Engineer: This site on a DUF370 domain-containing protein from Clostridia mixes strand backbone, which offers hydrogen bonds, with nonpolar side chains and scattered charges. How does a 93-residue minibinder satisfy all three?

The target sequence is: MDLLHIGGDAMVDIGEVIAIVSRDTAMRSRDTRRAIDAAIGSGRIRSISDAPEKSYVLMERNGALTVWSSPIAAETLLKRAAGRVCALNE

The starting binder is: NLLLSGVLRGSFRTPEGDTVDFVAIRDPETRGWEAQINVRIADSPDGRQPNLNITLTSEEIEKAAEAGSDEEVIAAIARQIDRMLRHVDLRPQ

This is the structural model for those sequences.
């Protein structure tokens, strides 16, 4: 089981992640924002902190959707998910 | 350095009769699949065609990409999109 850190103390099973959506992308696309809002309404929304969210992490387990609001940029989360956290310790 | 074409296209039909078309591009920096998804809703009173922009990632997609088969990646992406769309209702309400 590979864990993905999505902010604060939250670690999630990377195998359950199905999509990561940048907040900026959702703001620029009405239909994308509507889809995120619908997922929140039909699934479970979880917030990591009071900080402004930068991304939404969509997760599915046993047919149930969970949406995380993360203060970490979508690009950063995607790099973590791909196992591309720099080993060079920059 | 696995990805064969860089841009993958697919289409599938839902049980409700909607047509879902997508174009997915692998972001070389993040390795995520940036997808533009167009949904042509059957029987839409105003012909509404939602267009979504999302980035997809999953173990299923990554396994297909490791196999080097564009068809398997397209199928994995299509299943991921279908799975996501089952949780959202883009029909008017």
């Amino acid at each position: 089981m590979d864990l993905l850190h999505i902010g604060g103390d939250a670690m999630v099973d990377i195998g359950e992640v199905i999509a990561i959506v940048s907040r900026d992308t959702a703001m620029r696309s009405r239909d994308t924002r509507r889809a995120i809002d619908a997922a929140i309404g039909s699934g479970r929304i979880r917030s990591i902190s009071d900080a402004p969210e930068k991304s939404y992490v969509l997760m599915e387990r046993n047919g149930a959707l969970t949406v995380w609001s993360s203060p970490i940029a979508a690009e950063t989360l995607l790099k973590r998910a791909a196992g591309r956290v720099c080993a060079l310790n920059e | 350095n696995l990805l064969l074409s860089g841009v993958l296209r697919g289409s599938f039909r839902t049980p409700e009769g909607d047509t879902v078309d997508f174009v997915a591009i692998r972001d070389p920096e993040t390795r995520g699949w940036e997808a533009q998804i167009n949904v042509r809703i059957a029987d839409s009173p105003d012909g509404r065609q939602p267009n979504l922009n999302i980035t997809l990632t999953s173990e299923e997609i990554e396994k297909a990409a490791e196999a080097g088969s564009d068809e398997e990646v397209i199928a994995a992406i299509a299943r991921q999109i279908d799975r996501m769309l089952r949780h959202v209702d883009l029909r008017p309400q």

Analyst: It lays a strand along target Ile20, Asp31 and Thr32, a loop against target Leu78, and a helix near target Glu60. All structures and binding effects here are computed, not measured.

Engineer: Binder Asn51 hydrogen-bonds to target Asp31 through backbone. What does Asn51Thr do?

Analyst: Predicted binding is unchanged. Threonine keeps the bond, which probably depends little on this side chain. The starting design stays.

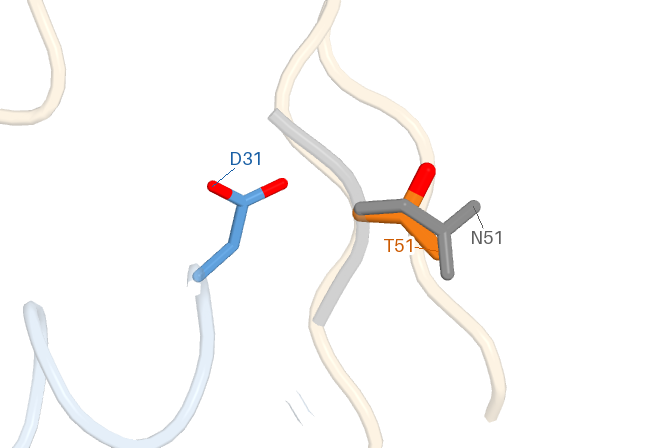
Asn51Thr beside target Asp31, with the old side chain gray, the new one orange and target residues blue. The close-ups each come from a single predicted structure, whose polar contacts are dashed; the text follows the consensus of the predictions, so the two can differ.

Engineer: And Leu52Phe/Glu59Asn? Leu52 rests on target Asp31 and Ala35, while Glu59 touches target Gly15 and sits near the like-charged Asp2.

Analyst: The pair performs about equally in silico. Phe52 keeps Asp31 but loses Ala35, and Asn59 removes the charge while making only faint contact. Small gains and losses may cancel.

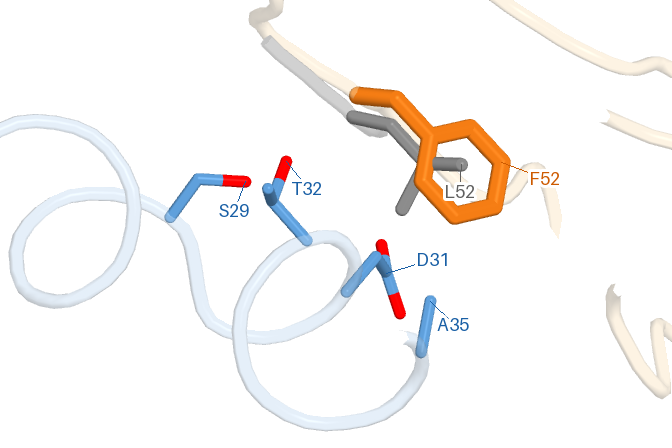
Leu52Phe with target Asp31, Thr32 and Ala35.

Engineer: Pro50, in a binder loop, lies against target Asp31. What about Pro50Phe?

Analyst: No change in affinity is expected. The ring meets the same aspartate and finds no additional partner.

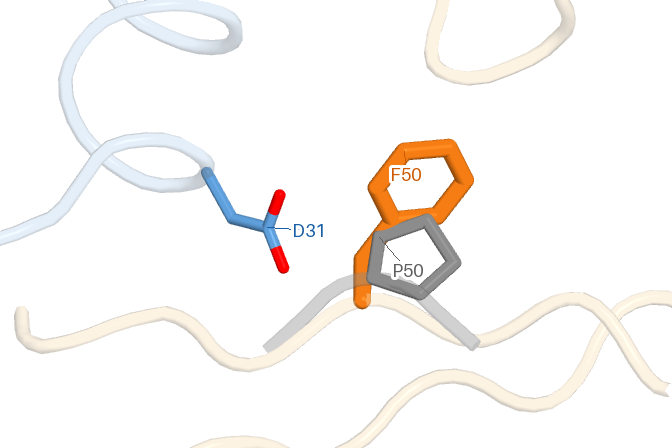
Pro50Phe beside target Asp31.

Engineer: Gln49Lys/Leu52Lys replaces a residue grazing target Asp31 and the leucine against target Asp31 and Ala35.

Analyst: That is a large predicted loss, with no reliable bound arrangement. Lysine may suit the leucine's nonpolar contact poorly, despite the nearby acid, but either mutation could be responsible.

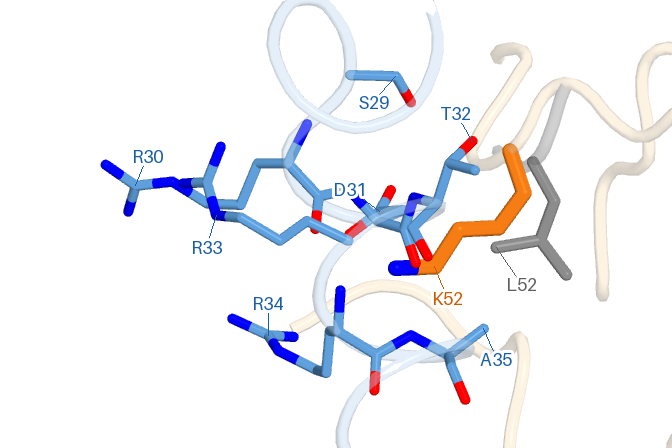
Leu52Lys laid onto the earlier design's pose, near target Asp31, Arg34 and Ala35.

Engineer: How about Asn53Ser/Arg83Lys/His87Tyr? Asn53 makes a backbone hydrogen bond with target Thr32, and Arg83 a salt bridge with target Glu60. His87 bonds to target Glu60 and Ser42 and touches Leu65.

Analyst: Predicted binding holds level. Ser53 keeps the backbone bond and Lys83 the salt bridge. Tyr87 retains Glu60 and Leu65, trading Ser42 for the backbone of target Gly63. Each replacement seems to do much the same job.

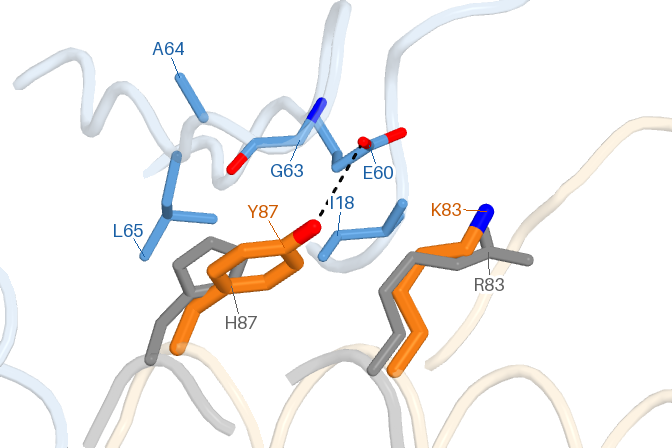
His87Tyr and Arg83Lys with target Glu60, Gly63 and Leu65.

Engineer: In Pro50Ser/Ile54Arg/Leu90Phe, the old residues contact target Asp31, Val21 and Ala35, respectively.

Analyst: This is predicted to weaken binding greatly, and the binder's placement becomes uncertain. Arginine against nonpolar Val21 is a plausible cause, though it isn't tested alone.

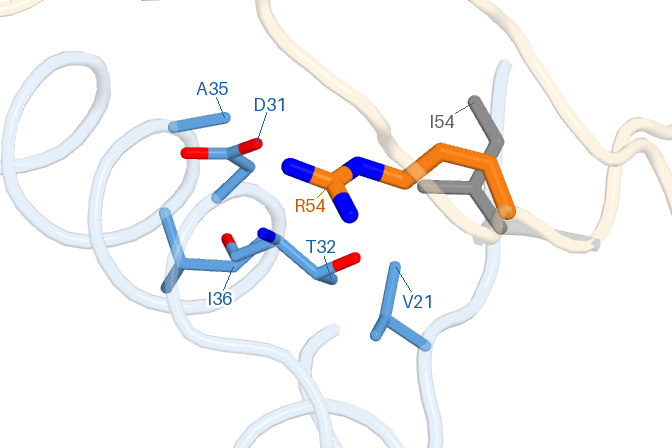
Ile54Arg laid onto the earlier design's pose, near target Val21, Thr32 and Ala35.

Engineer: What of Gly32Met/Asn51Arg/His87Ile? Gly32 skims target Leu78, Asn51 bonds to target Asp31, and His87 contacts target Ser42, Glu60 and Leu65.

Analyst: The variant underperforms in silico and has no dependable docking geometry. Isoleucine cannot make the side-chain hydrogen bond to Glu60 that histidine and tyrosine offer, which may contribute.

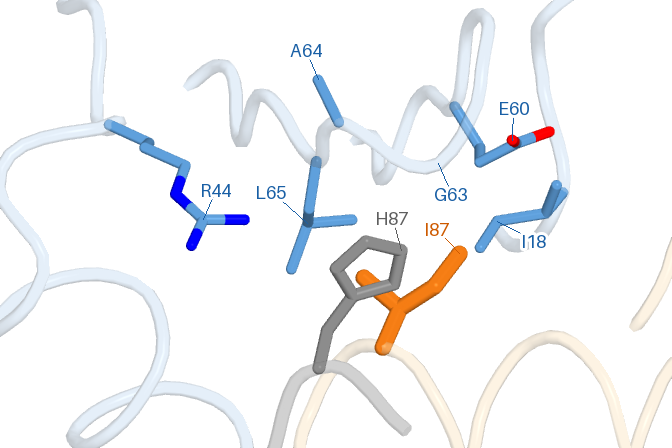
His87Ile near target Glu60, Ala64 and Leu65.

Engineer: Leu56His/Arg83Gln changes a leucine brushing target Ile18 and Ala19, and the arginine paired with target Glu60.

Analyst: It is expected to reduce affinity, and no trustworthy complex emerges. Glutamine gives up the charge that lysine preserves, while histidine brings polarity to a nonpolar patch. Either could matter.

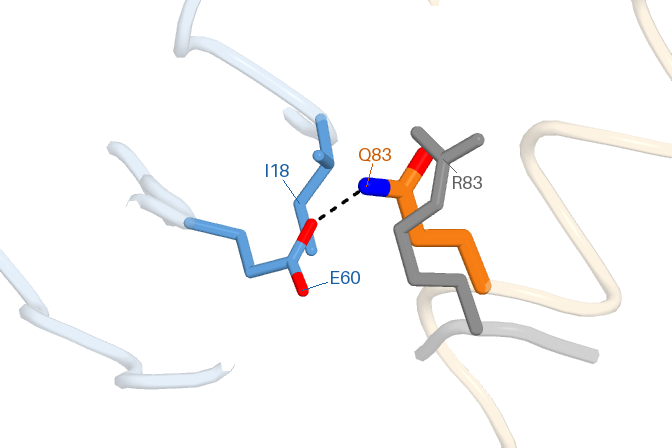
Arg83Gln near target Ile18 and Glu60.

Engineer: And Thr55Ile/Glu59Ser? Thr55 pairs its backbone with target Ile20 and touches Leu78. Glu59 lies by target Gly15 and Asp2.

Analyst: Neither gain nor loss is predicted. Ile55 keeps both contacts, Ser59 has no lasting partner, and binder Asn53 reaches target Thr25. Removing the charge at 59 again brings no evident benefit, so the starting design remains the best design so far.

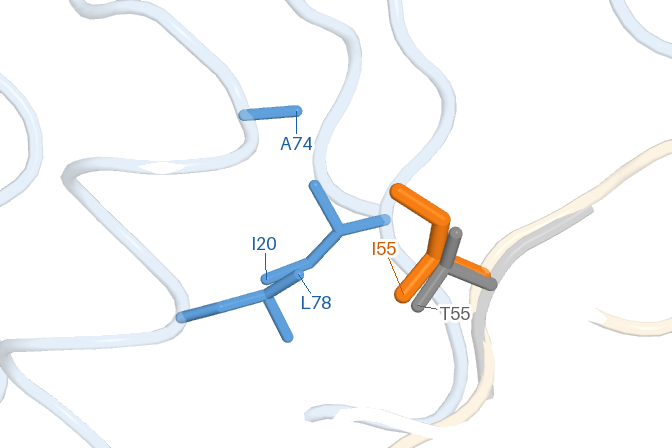
Thr55Ile with target Ile20, Ala74 and Leu78.

Engineer: Thr57, just past the binder's strand, leans on target Ile20 and Leu78. What happens with Thr57Val?

Analyst: It is predicted to strengthen binding greatly and becomes the best design so far. Val57 contacts target Val17 and Ile20 and forms a backbone-to-backbone hydrogen bond with Ile18, while binder Asn53 touches target Thr25. Valine has threonine's shape with a methyl replacing the hydroxyl, which probably lets it settle among nonpolar neighbors and extend the strand pairing.

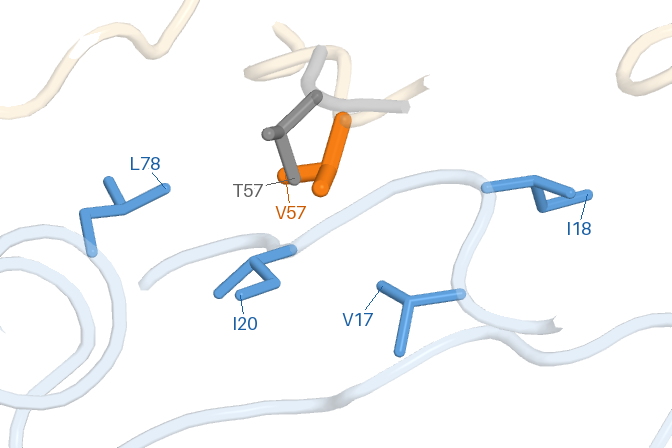
Thr57Val among target Val17, Ile18, Ile20 and Leu78.

Engineer: Building on that, what about Glu66Arg? This binder helix residue has no persistent target contact.

Analyst: The result is a predicted loss. Arg66 reaches target Asn89, but binder Val57 loses its hold on target Val17, Ile18 and Ile20. In this variant, a peripheral contact seems to come at the expense of central ones.

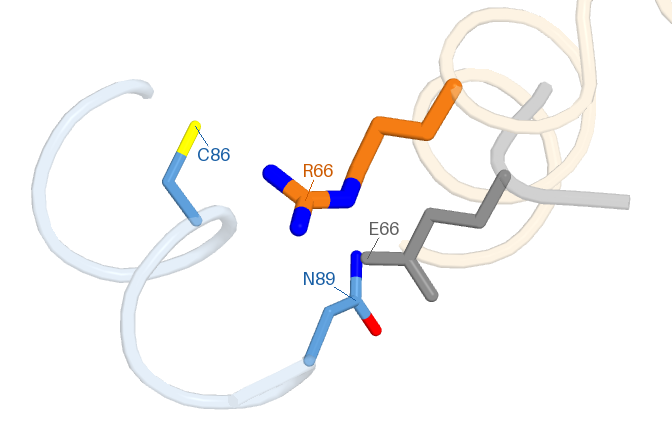
Glu66Arg near target Cys86 and Asn89.

Engineer: Asn51Asp/Ile54Leu/Leu56Arg alters the binder's strand where it bonds to target Asp31, rests on Val21, and grazes Ile18 and Ala19.

Analyst: It underperforms badly in silico, with no credible bound position. Acid beside acid, altered branching at 54 and a charge facing nonpolar residues are all possible causes.

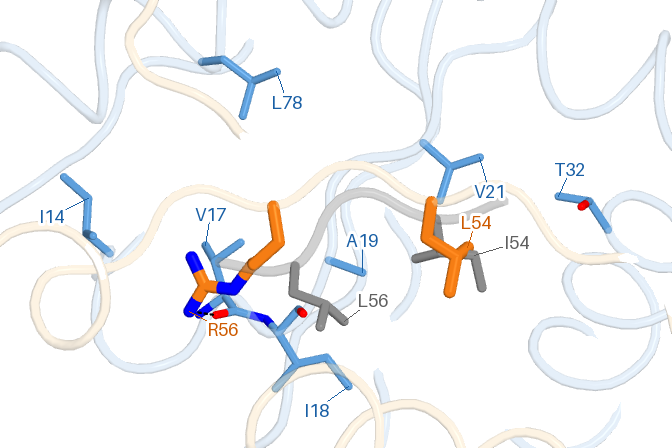
Leu56Arg and Ile54Leu near target Ile18, Ala19 and Val21.

Engineer: What about Pro50Arg/Leu52Phe/Glu66Arg? Pro50 and Leu52 touch target Asp31, Leu52 also Ala35, and Glu66 nothing steadily.

Analyst: Expected affinity stays about the same, so the variant isn't kept. Arg50 and Phe52 both meet Asp31, with Arg50 near the like-charged target Arg34. Arg66 again reaches target Asn89, but binder Val57 keeps its contacts, so the cost of Arg66 appears to depend on context.

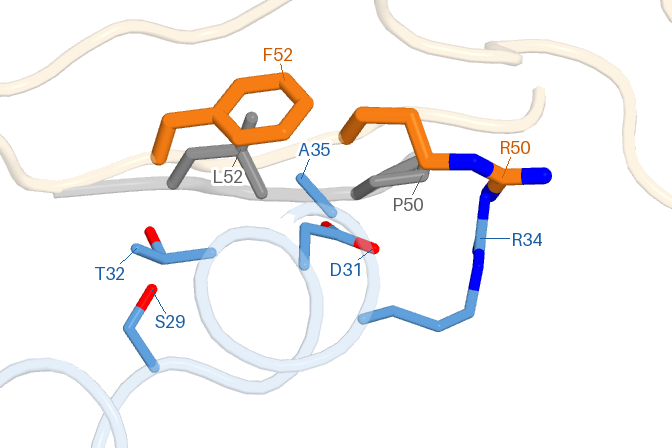
Leu52Phe and Pro50Arg with target Asp31, Arg34 and Ala35.

Engineer: In Asn1Ser/Met84Phe, Asn1 has no regular partner, and Met84 only brushes target Ile18 and Leu58.

Analyst: This is a predicted gain, and both mutations carry forward. Phe84 sits firmly against Leu58, while Ser1 stays out of contact. A rigid ring filling nonpolar space is the likelier explanation, although the two aren't separated.

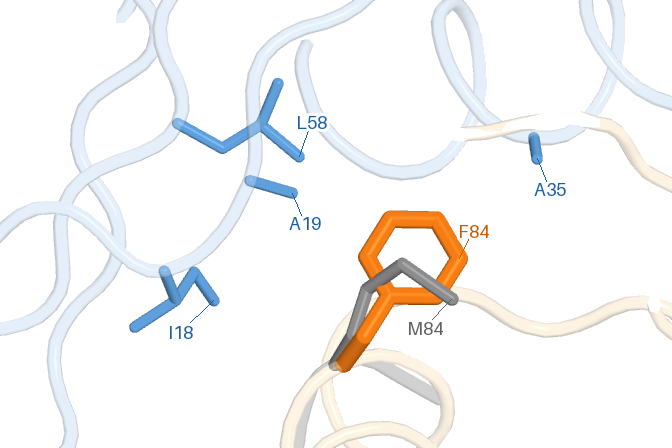
Met84Phe with target Ile18, Ala19 and Leu58.

Engineer: And Pro50Tyr/Asp89Leu? Pro50 lies on target Asp31, and binder Asp89 has no stable contact.

Analyst: The pair is expected to reduce affinity. Tyr50 keeps Asp31 and Leu89 finds no partner, while binder Leu52 loses target Ala35 and binder Val57 loses target Val17. Since phenylalanine is tolerated at 50, ring size alone is an unlikely cause, and the local contacts don't explain it.

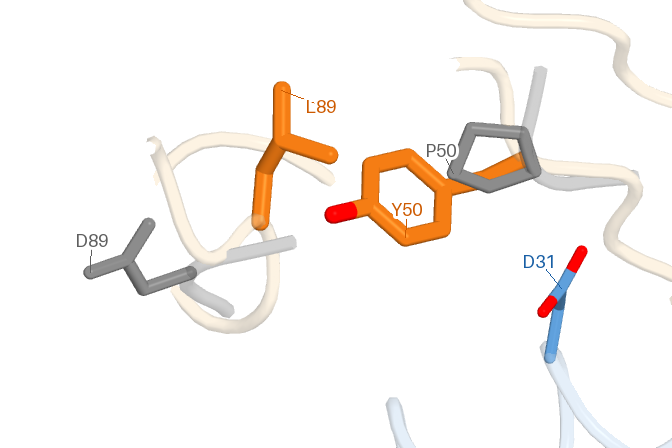
Pro50Tyr and Asp89Leu, with target Asp31 drawn.

Engineer: Val57Pro/Asp89Tyr changes that same aspartate and the valine that touches target Val17 and Ile20 and bonds to Ile18.

Analyst: It is predicted to weaken binding. Pro57 keeps only Val17, and Tyr89 has no steady partner. Proline lacks the backbone NH used in strand pairing, which could explain the lost bond. Both variants replacing Asp89 underperform, though, so that mutation may contribute.

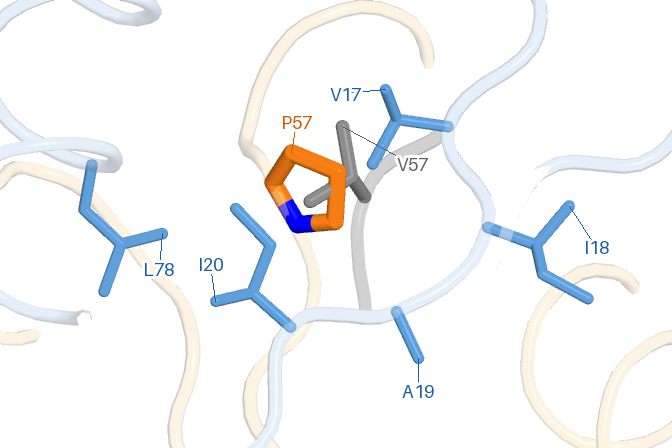
Val57Pro with target Val17, Ile18 and Ile20.

Engineer: How does Gly32Phe/Leu52Phe/Glu62Asp fare? Gly32 skims target Leu78, Leu52 contacts target Asp31 and Ala35, and Glu62 has no lasting partner.

Analyst: It outperforms the best design so far in silico, and all three mutations are kept. Phe32 covers target Leu78, Ala81 and Ala82, and binder Arg31 gains a hydrogen bond to the Ala82 backbone. Phe52 retains only Asp31, and Asp62 stays out of contact. Earlier Phe52 variants are level, so I suspect Phe32, which covers nonpolar surface that glycine cannot. The methionine variant at 32 underperforms, but its other mutations obscure that comparison.

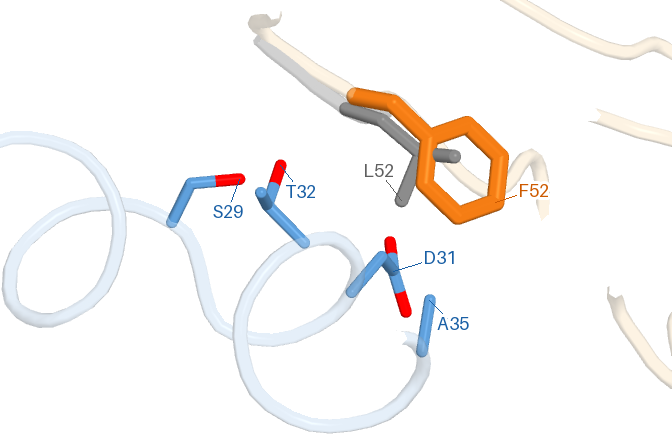
Leu52Phe with target Asp31, Thr32 and Ala35.

Engineer: Then Thr30Ser/Phe84His? Thr30 rests on target Leu78 and Lys79, and Phe84 on target Leu58.

Analyst: A large loss is predicted. Ser30 merely grazes target Ala82, and His84 hardly reaches Leu58. Binder Glu29 also loses a salt bridge with target Lys79, and binder Arg31 its bond to Ala82. Dropping a methyl and making a ring polar probably loosen two separate patches, in unknown proportion.

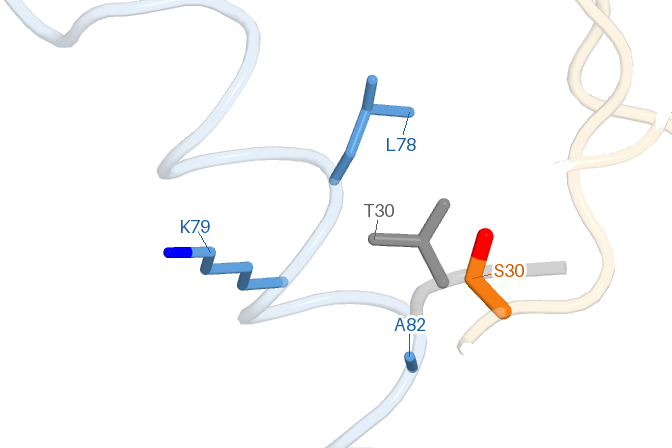
Thr30Ser near target Leu78, Lys79 and Ala82.

Engineer: Binder Asn53 touches target Thr25 and makes a backbone hydrogen bond with Thr32. What does Asn53Gly do?

Analyst: It underperforms in silico. The backbone bond survives, but the Thr25 contact goes, as does the bond from binder Arg31 to target Ala82. Serine is tolerated here in an earlier combination, so glycine's flexibility within a strand may matter as well as the lost contact.

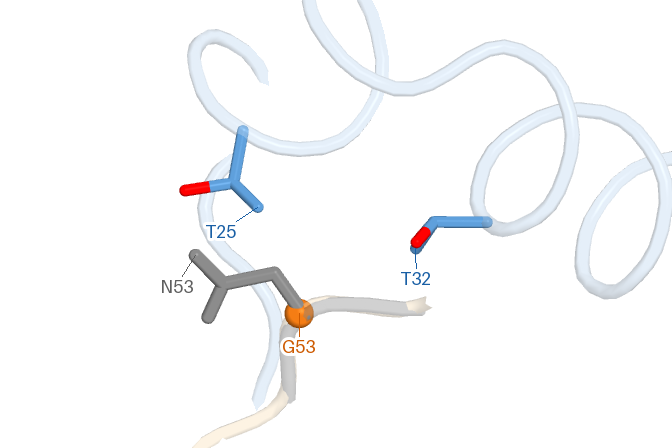
Asn53Gly with target Thr25 and Thr32.

Engineer: Which design comes out best overall?

Analyst: The one carrying Asn1Ser/Gly32Phe/Leu52Phe/Thr57Val/Glu62Asp/Met84Phe. It is predicted to bind far more strongly than the start, with a confidently modelled interface.

Its sequence is: SLLLSGVLRGSFRTPEGDTVDFVAIRDPETRFWEAQINVRIADSPDGRQPNFNITLVSEEIDKAAEAGSDEEVIAAIARQIDRFLRHVDLRPQ

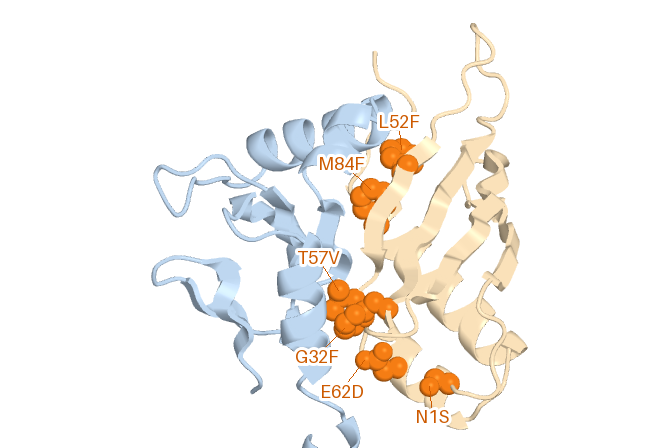
The whole final complex, with the target pale blue, the binder pale orange and side chains that differ from the start as orange spheres.

Engineer: So what does this target want from a binder?

Analyst: The predictions favor a binder strand making backbone hydrogen bonds with target Asp31, Thr32, Ile20 and Ile18, supported by nonpolar side chains. Valine at binder 57, against target Val17 and Ile20, has the clearest evidence. Combined mutations also point to phenylalanine at 84 against target Leu58, and at 32 against target Leu78, Ala81 and Ala82. They support keeping Thr30, Ile54, Leu56 and a nonpolar residue at 52. Target Glu60 appears to want a positive charge at binder 83 and a hydrogen-bonding ring at 87.

The predictions argue against glycine at 53 and, less certainly, against charges at 52, 54 or 56, proline at 57 and a polar ring at 84. Changes at binder 50, 59 and 66 bring no predicted gain, and a new contact at the rim seems worth little if it disturbs the strand pairing.